A tryptophan near the end of a largely hydrophobic helix marks this site on glutamate-ammonia-ligase adenylyltransferase from Pseudomonadota. The binder is a four-helix minibinder of 74 residues. None of the designs has been made or assayed, and all structures and binding effects are predictions.

Target sequence: MAHFTLKKPYWLLIFLLGVIALDWYIRSPDSTARHITHVLQDKGSPQLKAYPYQFWVMKVDHGVATLSTPRNTDVPAAKMLAALYPKLDTQNPNDPAFQAAEHQLAAVQGEARAIVLSQPGITEVQWGLDKDWLHAHFIELPEDRPPTN

Starting binder: DEEIDRLLRLARKSEHSIVYYAVAIGIRILREDASDEEAIEIIRFLIKVIPEFYGPELQPLVQALKEILADLED

The two are predicted to dock like this:
């Protein structure tokens, strides 16, 4: 049996890469969704590329692309923006900084949607909530409570 | 470390739970058993590689790694 001369931490890196590769292989990401996500990253404006939330295509099904979003009816923009910018006064809808942040969010979401909709074979874009991002920012979702529906 | 505990909590709810767990535990091991230089090198490599596999899907993991890296470099 061959003895490896790698230090212990680099053996750990090999294990971590193996876990990453296996998870990626088992979950077989939608190749169309990955391609369109790369187009977003490549063709996005500097504003989209620099935005703290990075949009990605979760799946494509019969021409309908599901584009990620950190907000919906249960997680309004004010709550999401407060998590991104803790110093922001999201309780005052007339605050100029809050209004500017809302306009920026609308602009980057609109750009992302337009790029995805422009892709071959895409007829519709729908929004999918990015639950992992919200959980990482300590935002509770309705499914974290007993169901009411 | 607070960041590692956050990763473990996130892992319990994620579809990629095995990746989050493996990285969180791996970082804990690195901080106990490796030099800071070795840990920095490995964390920088993970920050580069994870987006190549997943794109932005695992951006919370990448962000946590960047924060851990910043702490180690200070």

Binder helices 2 and 3 lie along the target helix that carries this tryptophan, W24. Helix 1 meets the target around D132 to F138, and helix 4 reaches target Q54, W56 and W133. Each variant is compared with the parent, the best design at that point.

I42Y, in helix 3, is predicted to impair binding severely. The isoleucine nestles among target P9, Y10 and L13, whereas the tyrosine keeps only L13. Helix 2 gains contacts, but helix 1 loses some, including the salt bridge from binder K13 to target D144. The ring is probably too large and shifts the binder.

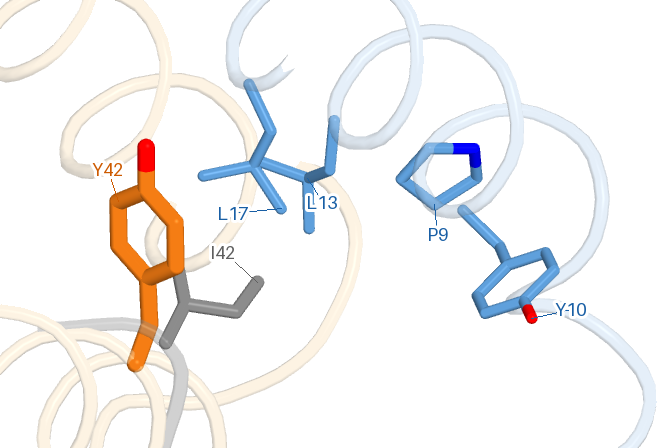
Binder I42Y, with the old side chain in gray, the new in orange, and target P9, Y10, L13 and L17 in blue. Each close-up shows one of several predicted models, with close polar atoms joined by dashes; the description keeps to bonds found in a majority of the models.

R9H, in helix 1, is predicted to improve binding. The arginine only grazes target F138, while the histidine rests against it, plausibly because a compact ring suits an aromatic surface better than a long, flexible chain. This variant becomes the parent.

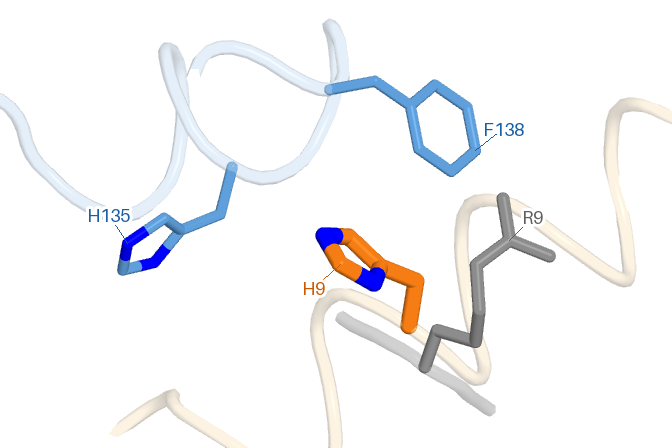
Binder R9H beside target H135 and F138.

With F53M in helix 3, the design is more likely to bind, by the model. Methionine gives up the phenylalanine's contact with target A21 but retains target I20 and W24, along with the backbone hydrogen bond to W24. A flexible hydrophobic chain may fit more easily here, though no added contact explains the gain. The swap is carried forward with R9H.

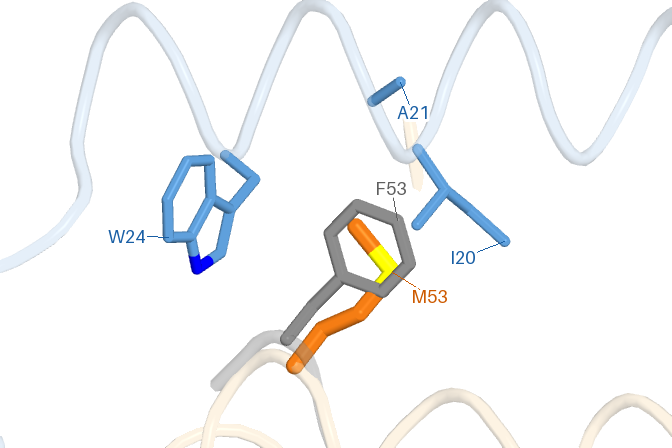
Binder F53M with target I20, A21 and W24.

The helix 3 swap E41M is predicted to impair binding. Both side chains touch target Y10, but only glutamate hydrogen-bonds to it, and binder I42 also loses that tyrosine. Nonpolar contact alone seems a poor substitute for the polar bond.

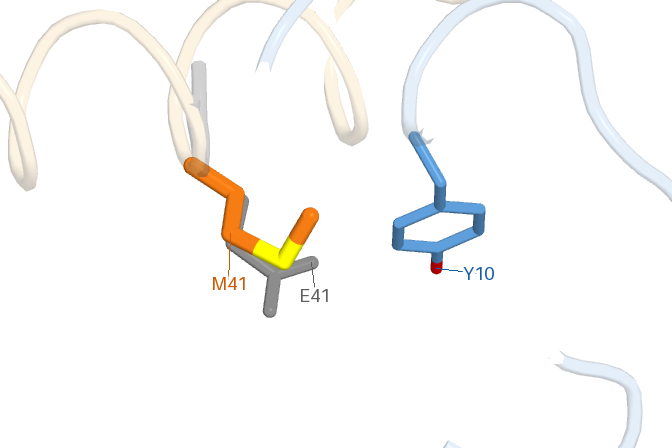
Binder E41M next to target Y10.

P56H, in helix 4, makes the design far less likely to bind, by the model. Proline sits among target T37, Q41, Q54 and W56, whereas histidine merely brushes Q54. Binder Q59 also loses target Y53 and Q54, including a hydrogen bond to the latter's backbone. The small, rigid proline probably seats this end of the helix.

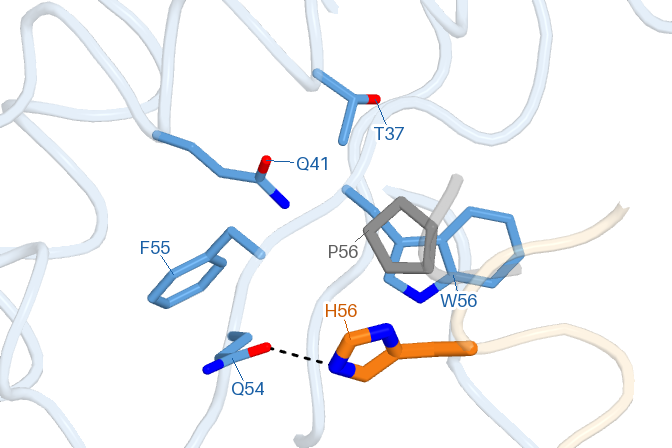
Binder P56H among target T37, Q41, Q54, F55 and W56.

At the neighboring position, E57W is predicted to impair binding greatly. The glutamate lies against target W56, and the tryptophan adds target S28, P29 and R34. However, binder M53 loses its packing with target W24, and binder I18 parts from target V19. The bulky ring may win its new surface by disturbing the fit along the target helix.

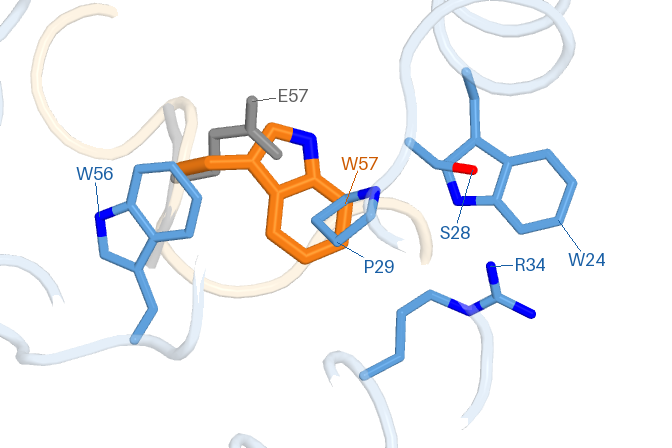
Binder E57W with target W24, S28, P29, R34 and W56.

The helix 2 variant Y20H/I29V is much less likely to bind, by the model. Binder Y20 has a marginal contact with target D132 that histidine does not sustain, while valine, like isoleucine, reaches target L12. Helix 1 also changes, with binder R6 losing target A136 and F138. The local contacts explain little, and neither swap can be blamed alone.

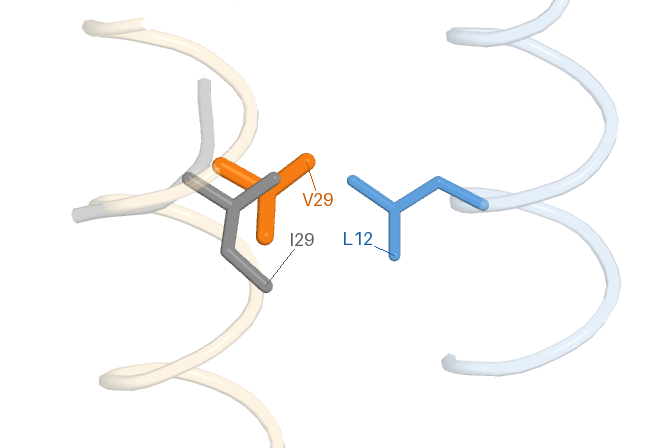
Binder I29V beside target L12.

Y20S/E38D, spanning helices 2 and 3, is predicted to impair binding sharply. Serine loses the tyrosine's faint touch on target D132. Aspartate preserves the salt bridge to target K7 and adds target P9 and Y10. New polar bonds form elsewhere, but binder R6, H16 and I18 each lose packing. Those losses may outweigh the gains, although the two swaps' effects cannot be separated.

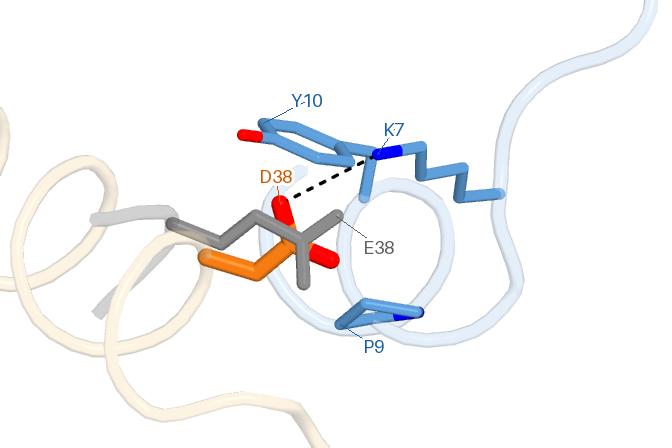
Binder E38D with target K7, P9 and Y10.

By the model, Y54F in helix 3 leaves the design far less likely to bind. Phenylalanine still lies against target I20 and W24, but it cannot make the tyrosine's hydrogen bonds to their backbone or to target D23. Binder M53 loses its hold on W24 as well. Since only a hydroxyl is removed, that group appears to anchor this part of the interface.

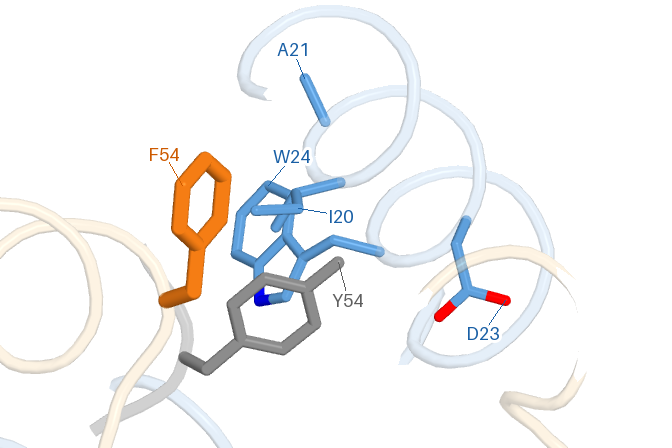
Binder Y54F with target I20, A21, D23 and W24.

I50T/E57Q, in helices 3 and 4, is predicted to impair binding. The smaller, more polar threonine scarcely reaches target I20, which the isoleucine covers. Glutamine keeps the glutamate's contact with target W56 but removes its charge. Either change could account for the result.

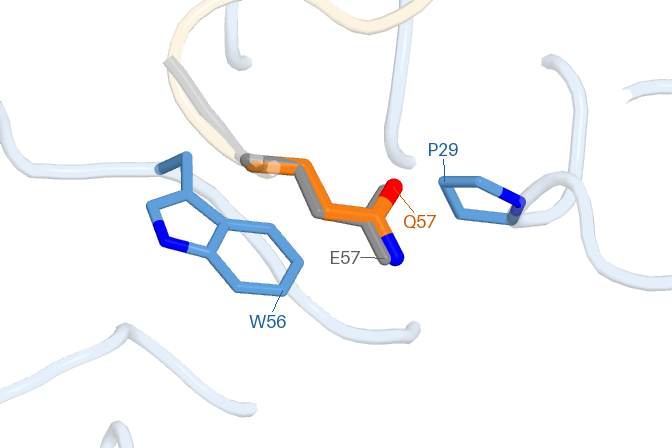
Binder E57Q near target P29 and W56.

I18V, in helix 2, is predicted to leave binding essentially unchanged. Shortening the side chain reduces its contact with target V19 to a light touch, suggesting that this contact alone contributes little. The parent keeps isoleucine.

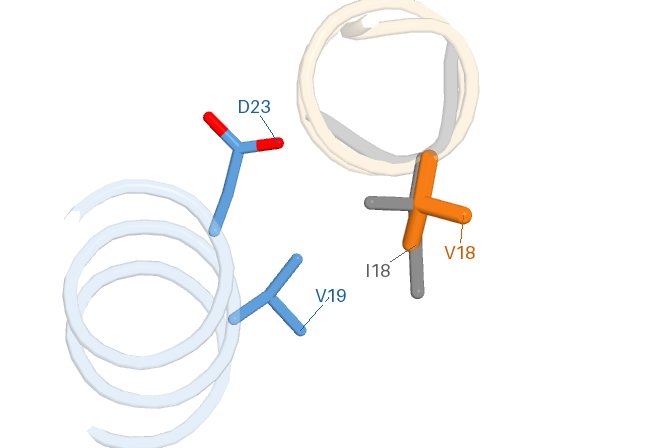
Binder I18V beside target V19 and D23.

H9R/A34G is far less likely to bind than the parent, by the model. Restoring arginine in helix 1 removes the histidine's hydrogen bond to the backbone of target H135 and most of its contact with target F138. Glycine, in the loop after helix 2, loses the alanine's contact with target P9 and may loosen the loop. The result agrees with the earlier preference for histidine, but both swaps may contribute.

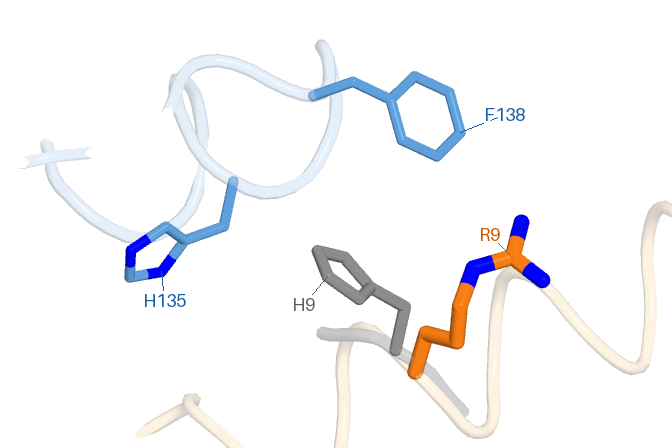
Binder H9R beside target H135 and F138.

In the loop after helix 1, E15P is predicted to impair binding strongly. The backbone hydrogen bond to target R27 survives, but the glutamate's packing against that arginine is lost, and binder L46 separates from target L13. Proline removes a negative charge beside a positive one and restricts the loop, either of which could be costly.

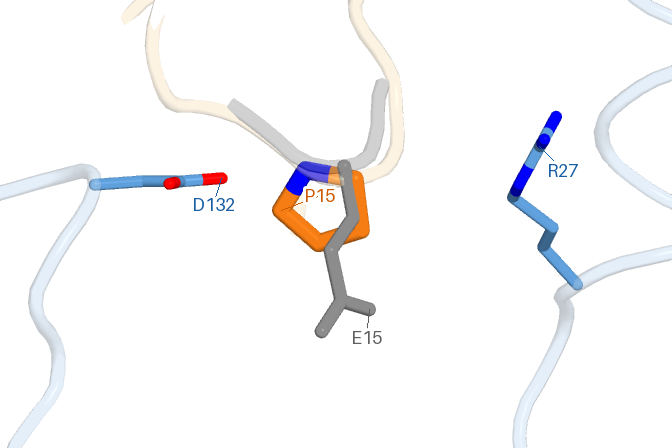
Binder E15P with target R27 and D132.

H9V/E57L, in helices 1 and 4, makes binding much less likely, by the model. Valine has no lasting contact with the target, forfeiting the histidine's interactions with target H135 and F138. Leucine keeps target W56 and adds target P29. Loss of the histidine is a plausible cause, though the pair does not isolate it.

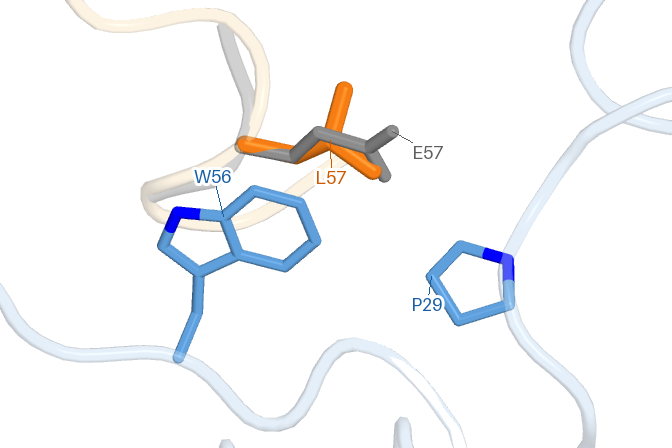
Binder E57L near target P29 and W56.

L10K, in helix 1, is predicted to impair binding severely. Leucine lies against target D132, whereas lysine meets target A136 and forms no salt bridge with the aspartate. Farther away, binder I42 loses target Y10 and binder L46 loses target L13. A long, charged chain seems ill suited here despite the nearby acid.

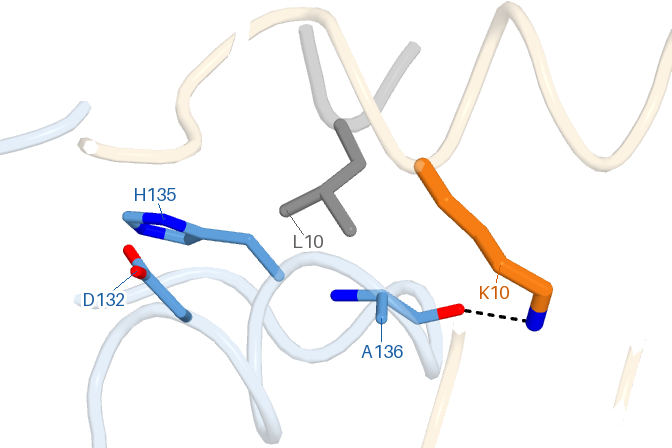
Binder L10K with target D132, H135 and A136.

With E38Y in helix 3, the design is far less likely to bind, by the model. Tyrosine trades the glutamate's salt bridge to target K7 for contact with target P9, which binder A34 then loses. The ring apparently displaces an existing contact while sacrificing a charge pair.

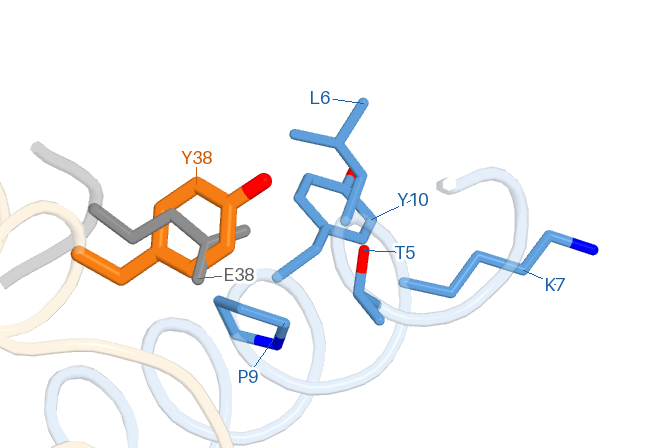
Binder E38Y with target T5, L6, K7, P9 and Y10.

L10V/V23I, in helices 1 and 2, is predicted to improve binding. Where the parent's leucine meets only target D132, valine also reaches target H135 and A136. Isoleucine at position 23 settles onto target L16, which the shorter valine hardly reaches. Binder H9 gains packing with target H135, binder K13 gains it with target D144, and binder E15 forms a salt bridge with target R27. Trimming one side chain and extending another may seat both helices better, but the credit belongs to the pair. Both swaps are kept.

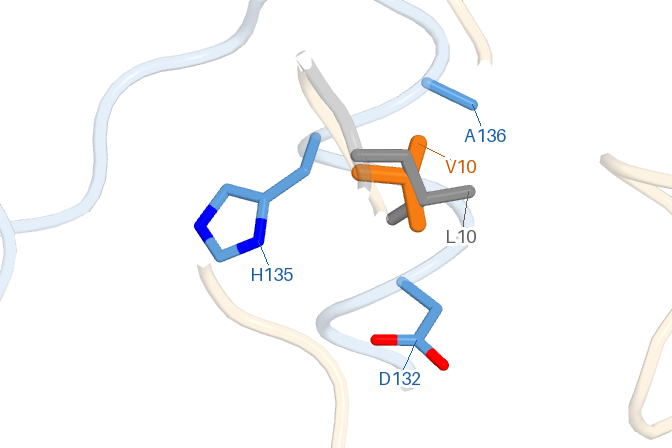
Binder L10V with target D132, H135 and A136.

The best design overall is R9H/L10V/V23I/F53M. By the model, it is far more likely to bind than the starting binder, and its interface is predicted with confidence.

Final binder: DEEIDRLLHVARKSEHSIVYYAIAIGIRILREDASDEEAIEIIRFLIKVIPEMYGPELQPLVQALKEILADLED

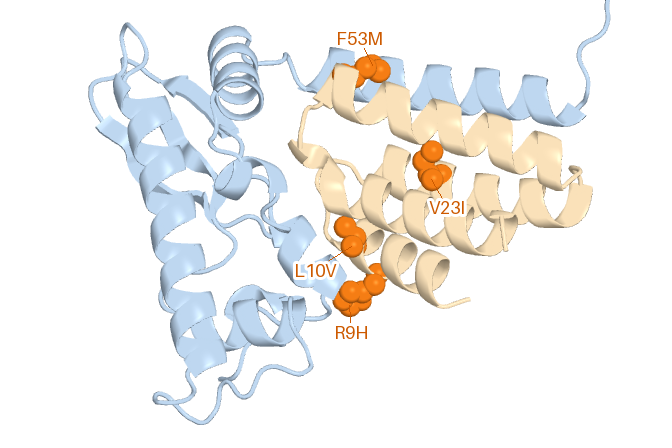
The final complex, with the target in pale blue, the binder in pale orange and the side chains changed from the start as orange spheres.

For this target, the predictions favor closely fitted hydrophobic side chains along the helix from target P9 to W24. On the binder these include I42 and a flexible M53, with I23 and I50 supported only by paired swaps. Polar partners flank that surface: the hydroxyl of binder Y54 for target D23 and the nearby backbone, binder E41 for target Y10, and acids at binder positions 38 and 15 for target K7 and R27. Around target D132 to F138, the model prefers histidine at binder position 9 and a compact nonpolar residue at 10, with valine favored in combination with I23. Near target W56, it prefers binder P56 and E57.

The predictions argue against larger aromatic rings at binder positions 38, 42, 56 and 57, lysine at 10, proline at 15, and removal of the hydrogen-bonding groups at 41 and 54. They favor modest adjustments of shape that preserve the surrounding interface over new contacts gained at its expense.